The surface this nanobody covered on its target, a PilZ domain-containing protein, consisted of an exposed strand near the C terminus and an arginine-rich loop closer to the N terminus. No binding was measured: every structure and outcome here came from a predictive model.

Target sequence: MNRLRFLRSPSPAPRPRRFAYPVPWRVDRSAAPHLRLVNDGREPLSGVTVSVAGGSRLRVSGPSSVQPGEAVRASVSGRHPERDTVLVVRWFPPDGREYLWQISL

Starting nanobody: QVQLQESGGGLVQAGGSLRLSCAASGRTSSINEFGWFRKAPGKEREFVAAISWSDGSTYYADSVKGRFAFSRDNAKNTVYLQMNSLKPEDTAVYYCVATTLVIAQLDTLLGWQYWGQGTQVTVSS

The two are predicted to dock like this:
């Protein structure tokens, strides 16, 4: 992702009035500890990464560019993944800004 | 590449008011969000307020809503936190924060890239 500070677009993204913007991800937990992060929005999301904060281990598979309806898979393991795991999702929608979203398991 | 300097802290009696300032310098044109966190002795850092730089929308923790007002002066790269009806439980070190990211959960420490040194607010009963 190439961002120039002088050319950064000021275009606003839709934002929730409380703490968040409309997050495009739907989290499918039906096969926990295997998660699917589904792009339920209308835009392709590029540069998609998932990382873990905490003591759990994370395996991620899926494309770095996630089209509407596609998913990234994340598998979490460790002593107490359901209590100690925070996943951090980062992506770039077409507006070019870097988005960050945190998921508790 | 961004420096944040808080000012305006001090000692005040319960029911009183203070106005905190945070001046930003460096590569400030890329900042998307400013915020305030606070740390009281024996407690974890706690979200207080945030302001979106693009549209000026403000967000507050429930514990301060209605008492605190967050505002900005774009020409000076400065944000302000007006704190009214102060209570002893508002006693803390207040930190100005900023980020170039668009972050969904403003009330966590994750994503806030730049932190000021903090300014002490003490509210006596």
């Amino acid at each position: 992702m190439n961002r120039l500070r002088f050319l950064r677009s000021p275009s606003p993204a839709p934002r929730p009035r409380r703490f968040a913007y409309p997050v495009p991800w739907r989290v499918d937990r039906s096969a926990a500890p295997h998660l699917r992060l589904v792009n339920d929005g209308r835009e392709p999301l590029s540069g998609v990464t998932v990382s873990v904060a905490g003591g759990s281990r994370l395996r991620v598979s899926g494309p770095s560019s996630v089209q509407p309806g596609e998913a990234v898979r994340a598998s979490v393991s460790g002593r107490h993944p359901e209590r100690d795991t925070v996943l951090v999702v980062r992506w770039f929608p077409p507006d070019g800004r870097e988005y960050l979203w945190q998921i508790s398991l | 590449q961004v420096q944040l300097q808080e000012s305006g802290g001090g000692l005040v009696q319960a029911g009183g008011s203070l106005r905190l300032s945070c001046a930003a310098s460096g590569r400030t044109s890329s900042i998307n969000e400013f915020g305030w966190f606070r740390k009281a002795p024996g407690k974890e850092r706690e979200f207080v307020a945030a302001i979106s730089w693009s549209d000026g929308s403000t967000y507050y923790a429930d514990s301060v809503k209605g008492r605190f007002a967050f505002s900005r002066d774009n020409a000076k790269n400065t944000v302000y936190l007006q704190m009214n009806s102060l209570k002893p439980e508002d006693t803390a070190v207040y930190y100005c924060v900023a980020t170039t990211l668009v972050i969904a959960q403003l009330d966590t420490l994750l994503g806030w890239q730049y932190w000021g040194q903090g300014t002490q607010v003490t509210v006596s009963s």

Numbering runs sequentially along each chain, without an antibody numbering scheme. The nanobody's third binding loop, CDR3, lay along the target strand, where its Val102 and Ala104 made backbone hydrogen bonds in the manner of a β-sheet. Its Leu101 and Leu110 packed around target Leu100, Gln105 and Thr108 hydrogen-bonded to target Gln102, and Tyr59 in CDR2 rested on target Arg17 and Arg18. Each variant was built on, and compared with, the best design so far, called the template. Replacements always refer to the nanobody.

The first variant, Gln105Trp, replaced a glutamine that packed against target Gln102 and hydrogen-bonded to its backbone. It was far inferior by the score, and the model could not place it reliably. A rigid indole probably could not reproduce the hydrogen bond of a slender, flexible amide.

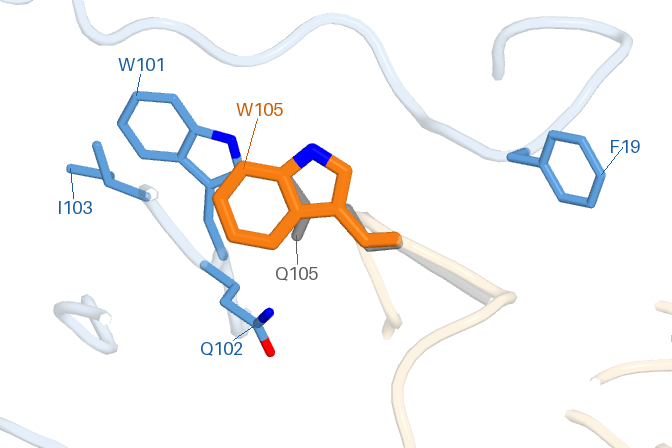
Gln105Trp laid onto the template's pose near target Phe19, Trp101 and Gln102, with the old side chain gray, the new one orange and target residues blue. These views use one predicted model apiece and draw its polar contacts as dashes; the text follows the consensus of the predictions, so the two can differ.

Asn32Tyr/Leu106Ile/Leu110Asn changed two residues that only grazed the target, Asn32 at Arg97 and Leu106 at Arg18 and Phe19, along with Leu110, which packed on target Val88, Leu100 and Gln102. The combination was predicted to diminish binding sharply, and no dependable pose emerged. A polar asparagine on a largely hydrophobic patch was one plausible cause, though it was not tested alone.

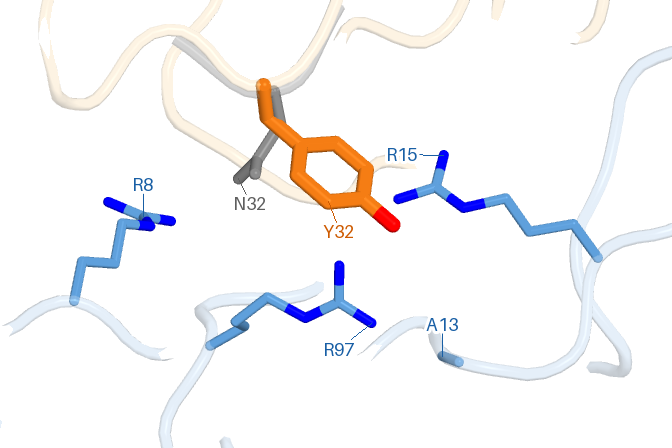
Asn32Tyr laid onto the template's pose, with target Arg15 and Arg97.

Gln105Val returned to the glutamine bonded to the backbone of target Gln102. This replacement was expected to reduce affinity greatly, and left the pose uncertain. Since both a large and a small hydrophobic residue had fared poorly, the amide's hydrogen bond seemed more important than size.

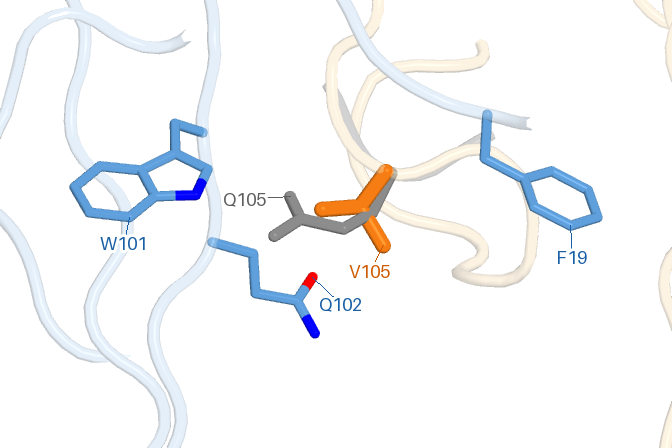
Gln105Val laid onto the template's pose, with target Phe19, Trp101 and Gln102.

In Ser30Asp/Val102Ala/Asp107Asn, only Val102 had been in steady contact, packing on target Arg97 and Tyr99 while its backbone paired with Glu98 and Leu100. The variant was much inferior by the score and had no trustworthy pose. Alanine may have left that strand pairing poorly supported, but the two charge changes could also have contributed.

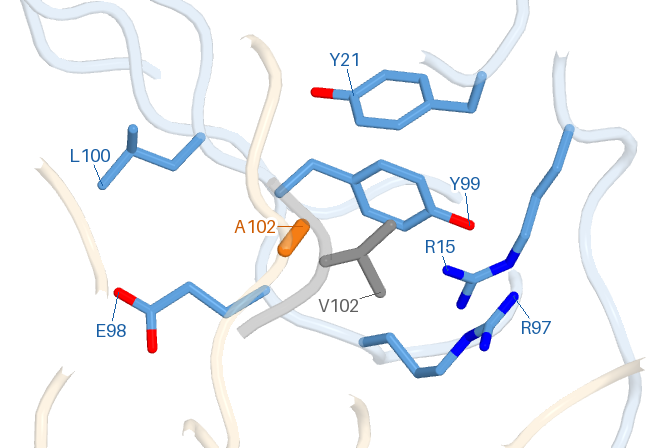
Val102Ala laid onto the template's pose, with target Arg97, Glu98, Tyr99 and Leu100.

Ile103Trp enlarged a residue that just brushed target Leu100. Binding was predicted to diminish severely, with no convincing placement of the nanobody. A light contact evidently did not guarantee room for an indole between the two strand-pairing residues.

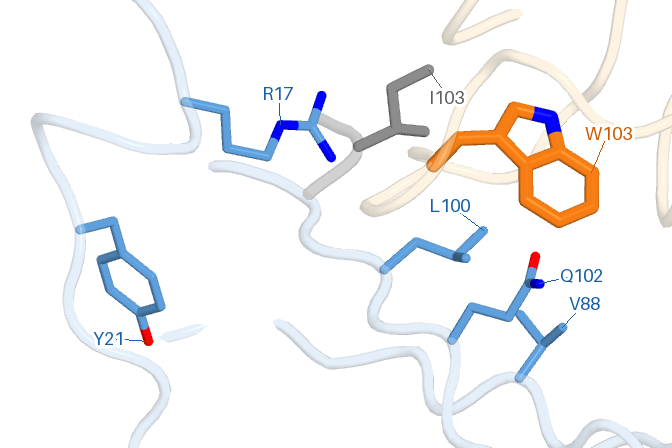
Ile103Trp with target Tyr21, Val88, Leu100 and Gln102.

Leu101Gly removed the side chain that lay against target Glu98 and Leu100. A large reduction in affinity was expected, and the complex could not be modelled with confidence. Glycine offers almost no packing surface and loosens the backbone, either of which could have unsettled the loop.

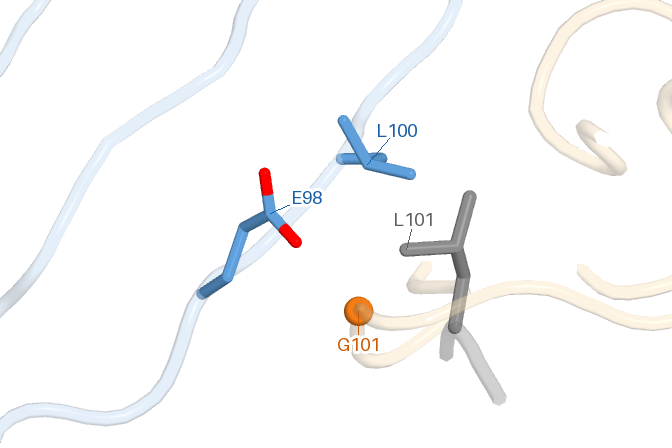
Leu101Gly with target Glu98 and Leu100.

Ile103Thr/Thr108Ser/Gly111Ile altered two residues at the fringe of target Leu100, Ile103 and Gly111, plus the threonine that packed on and hydrogen-bonded to target Gln102. By the score it was far inferior, again without a reliable pose. Lost hydrophobic surface at 103 or crowding at 111 might have been responsible, but the effects could not be separated.

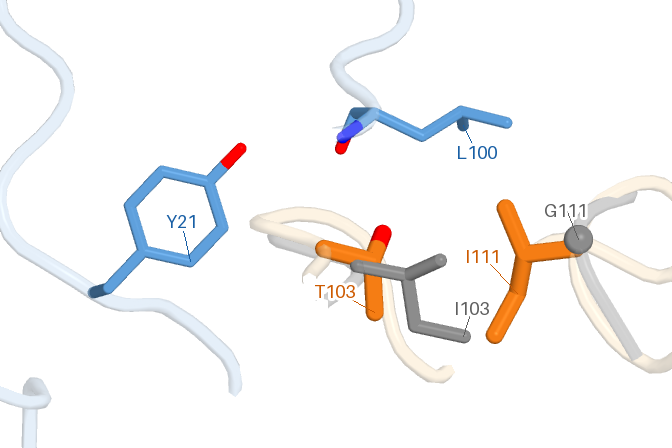
Ile103Thr and Gly111Ile laid onto the template's pose, with target Tyr21 and Leu100.

Ala104Val added two methyl groups to a residue that touched target Trp101 and shared a backbone hydrogen bond with Leu100. It was predicted to boost binding greatly and became the template. Valine kept the hydrogen bond and packed on target Val23, Leu100 and Trp101, while the pose shifted and the nanobody's Tyr59 left target Arg17. A β-branched side chain suits an extended strand, and this one probably filled hydrophobic space that alanine had left empty.

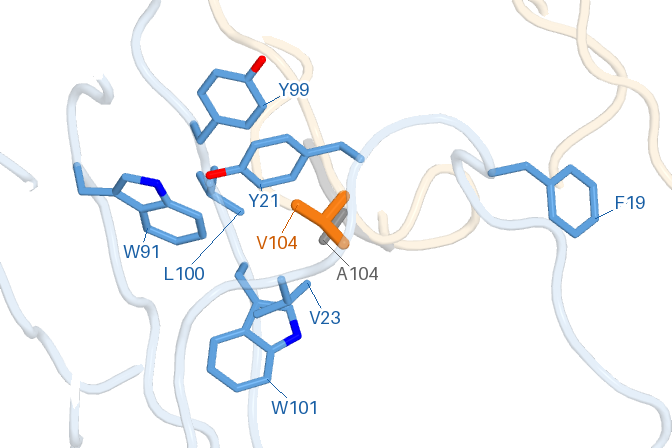
Ala104Val with target Phe19, Val23, Leu100 and Trp101.

Next came Ser54Thr/Asp107Gly/Leu110Ala. In the new template, Ser54 grazed target Arg97, Asp107 rested on Pro16 and Leu110 on Gln102. The variant was expected to reduce affinity substantially. In a shifted pose, positions 54 and 107 had no steady contact, and Ala110 only skimmed target Asn2 and Leu100. The combined loss of packing was a likely explanation.

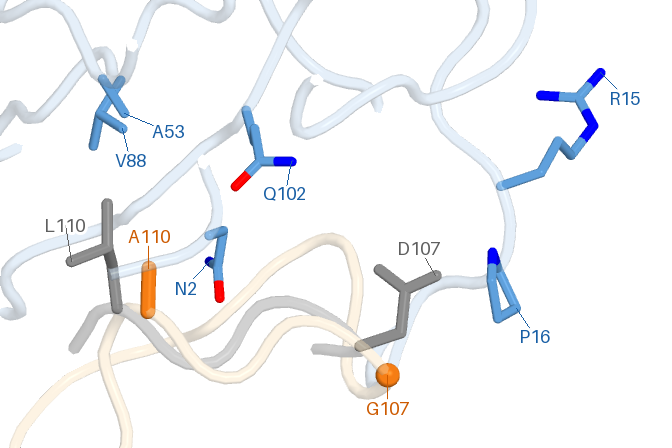
Asp107Gly and Leu110Ala with target Asn2, Pro16, Val88 and Gln102.

Leu101Ser put a small polar residue in place of a leucine that now packed on target Arg90, Glu98 and Leu100. It proved inferior by the score. The pose moved, and serine hydrogen-bonded to Glu98 and still touched Leu100, but no longer reached Arg90. The new bond apparently did not repay the loss of leucine's bulk.

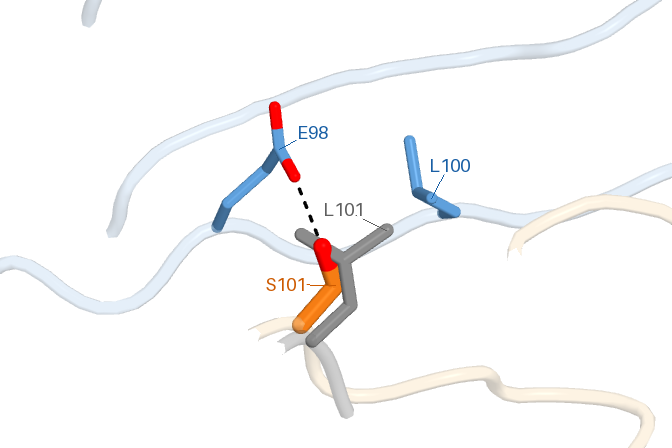
Leu101Ser with target Glu98 and Leu100, the template laid onto the new pose.

Val102Arg replaced a strand-pairing valine whose side chain lay among target Arg18, Arg97 and Tyr99. The prediction was for greatly diminished binding, and no pose was credible. In this template, a long cationic side chain may have found no comfortable position between the target's arginines.

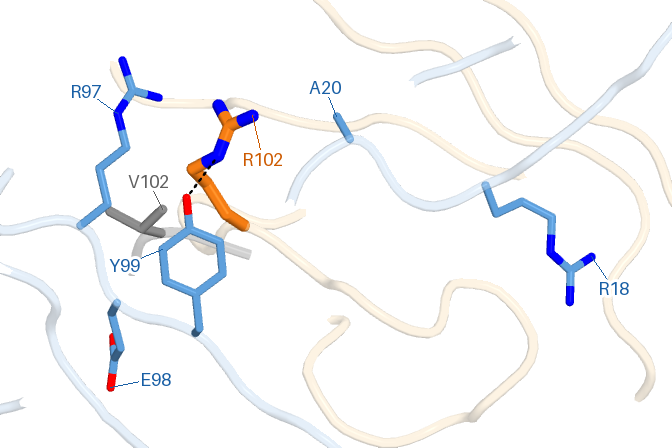
Val102Arg with target Arg18, Arg97, Glu98 and Tyr99.

Ile103Leu swapped the isoleucine that brushed target Leu100 for its isomer. The replacement was expected to enhance affinity and was carried forward. Leucine packed properly against Leu100, probably because moving the branch one carbon outward improved the fit without the bulk of tryptophan.

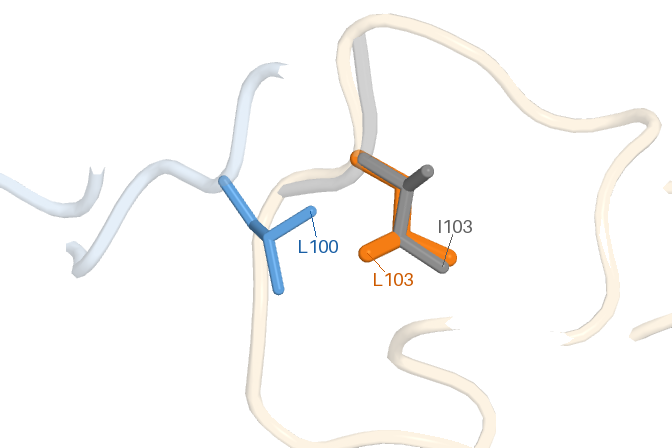
Ile103Leu with target Leu100.

Leu101Ala shortened the leucine lying on target Arg90, Glu98 and Leu100. Predicted binding diminished. Alanine retained Glu98 and Leu100 but lost Arg90, and a new contact between the nanobody's Gln105 and target Arg15 did not compensate. As with glycine and serine, the side chain seemed too small.

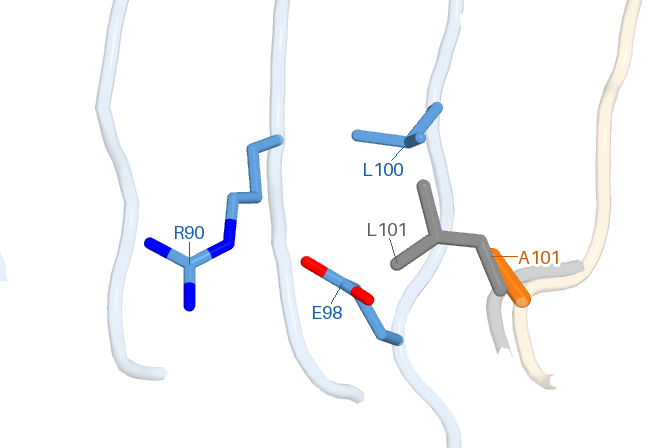
Leu101Ala with target Arg90, Glu98 and Leu100.

Leu101Asn/Leu106Lys/Leu110Tyr replaced that same leucine and two others, Leu106 on target Arg17 and Leu110 on target Gln102. The result was far inferior by the score, and the nanobody adopted a different pose. Asn101 touched target Glu98 and Leu100, Tyr110 lay on Val88, and Lys106 had no stable partner. Reduced hydrophobic packing and a positive charge near the arginine-rich loop were both possible causes.

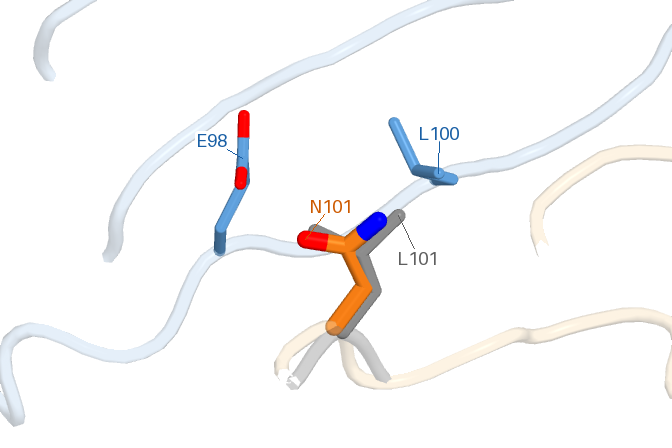
Leu101Asn with target Glu98 and Leu100, the template laid onto the new pose.

Ser52Ile/Val102Arg/Tyr114His combined changes at Ser52, which grazed target Arg18, at Val102, which packed on target Arg18, Arg97 and Tyr99, and at Tyr114, which had no steady contact. The variant was predicted to boost binding and became the template.

The pose shifted, and the nanobody gathered around target Tyr21: Ile52 and Arg102 packed on it, and Asn32 and Glu33 in CDR1 hydrogen-bonded to it. Arg102 kept the backbone pairing and added a hydrogen bond to target Tyr99, despite lying near the like charge of Arg97. His114 stayed clear of the target. Because Val102Arg had fared badly alone, its fit probably depended on the accompanying replacements or on Leu103, and no single change could take the credit.

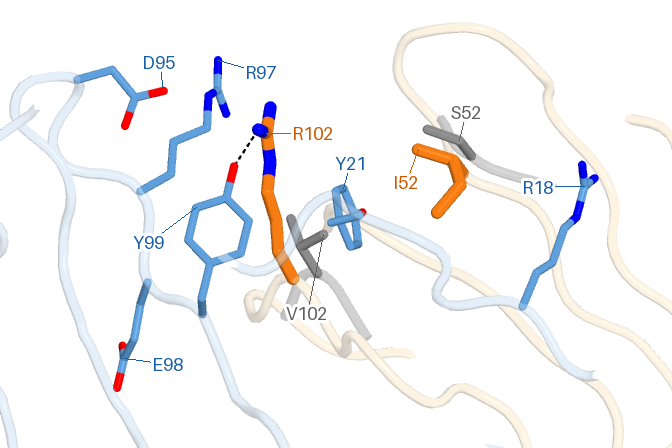
Val102Arg and Ser52Ile with target Arg18, Tyr21, Arg97 and Tyr99.

Asp107Trp placed a large aromatic residue at a position that now had no steady contact. Expected affinity was essentially unchanged, so the template stayed. Tryptophan packed on target Leu7, Arg17, Arg18 and Phe19, while the salt bridge from the nanobody's framework residue Asp62 to target Arg15 disappeared. Added contact with this possibly flexible segment brought no net gain.

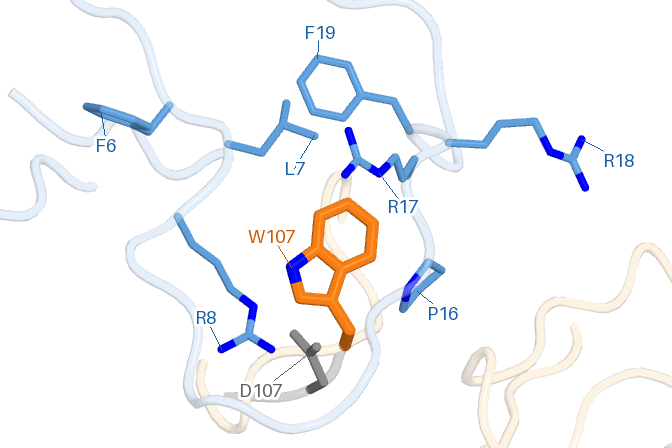
Asp107Trp with target Leu7, Arg17, Arg18 and Phe19.

Leu110Met exchanged the leucine that packed on target Val88, Leu100 and Gln102 in this template. The variant was comparable by the score and was not kept. Methionine held on to Val88 and Gln102 but not Leu100, and the Asp62 salt bridge was again absent. A similarly sized hydrophobic residue appeared to be an adequate substitute.

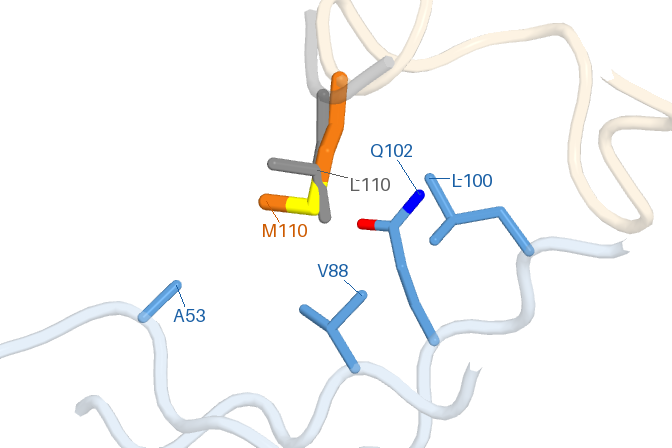
Leu110Met with target Val88, Leu100 and Gln102.

Thr108Gln lengthened the residue that packed on and hydrogen-bonded to target Gln102. Predicted binding stayed about level, leaving the template in place. Glutamine preserved the packing, but both the hydrogen bond and the Asp62 salt bridge were lost, suggesting that neither was essential.

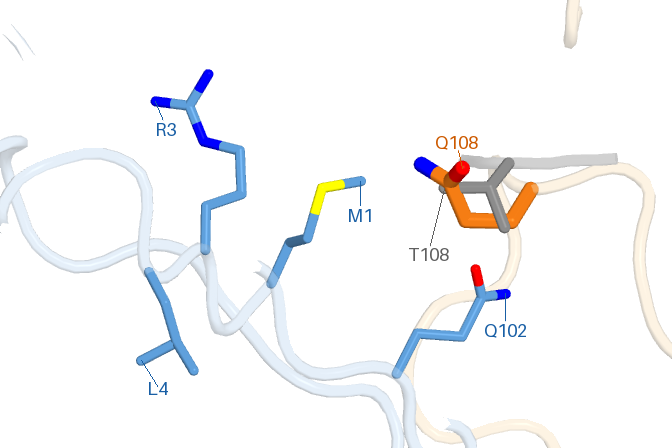
Thr108Gln with target Arg3, Leu4 and Gln102.

Arg102Val/Leu103Ala/Val104Gly shrank three consecutive residues. Arg102 had packed on target Tyr21, Arg97 and Tyr99, Leu103 on Leu100, and Val104 on Phe19, Val23, Leu100 and Trp101. The variant was expected to reduce affinity drastically and yielded no dependable pose. Backbone pairing probably needed the support of these side chains, although their separate contributions were not resolved.

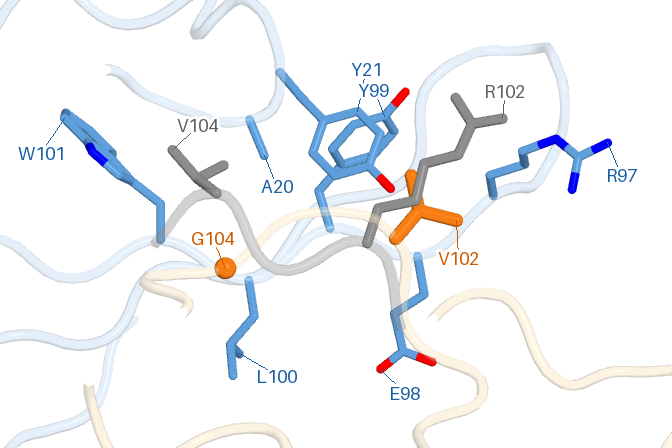
Arg102Val and Val104Gly laid onto the template's pose, with target Tyr21, Tyr99, Leu100 and Trp101.

The best design overall carried Ser52Ile/Val102Arg/Ile103Leu/Ala104Val/Tyr114His. It was far superior to the starting nanobody by the score, and its interface was predicted with confidence.

Final nanobody: QVQLQESGGGLVQAGGSLRLSCAASGRTSSINEFGWFRKAPGKEREFVAAIIWSDGSTYYADSVKGRFAFSRDNAKNTVYLQMNSLKPEDTAVYYCVATTLRLVQLDTLLGWQHWGQGTQVTVSS

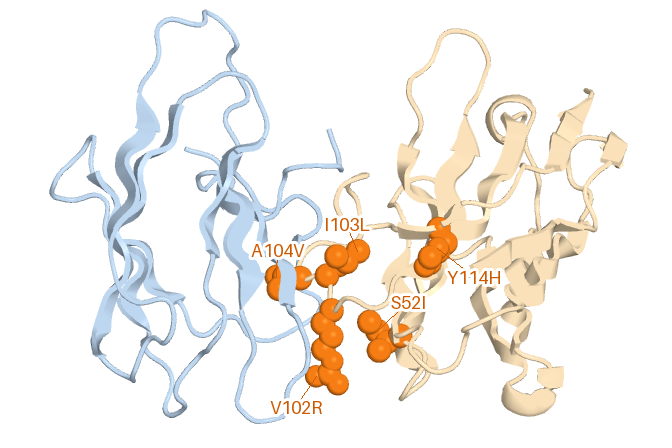
The final complex, with the target pale blue, the nanobody pale orange and the side chains that differ from the start as orange spheres.

For this target, the predictions favored a CDR3 that paired its backbone with target Glu98 and Leu100 and surrounded that pairing with well-fitted aliphatic side chains. On the nanobody, that meant valine at 104 against target Phe19, Val23 and Trp101, leucine at 103 against target Leu100, and leucine at 101 over target Glu98 and Leu100. Position 105 favored glutamine, which bonded to the backbone of target Gln102, while 110 accepted leucine or methionine beside target Val88. Target Tyr21 offered a further anchor for Ile52, Arg102 and the polar CDR1 residues, though arginine at 102 was favored only in combination.

Positions 107 and 108 had some latitude, taking tryptophan and glutamine respectively with little predicted effect. The choices the predictions argued against were small residues at 101, tryptophan at 103, hydrophobic replacements at 105, and trimming the side chains at 102 to 104 together.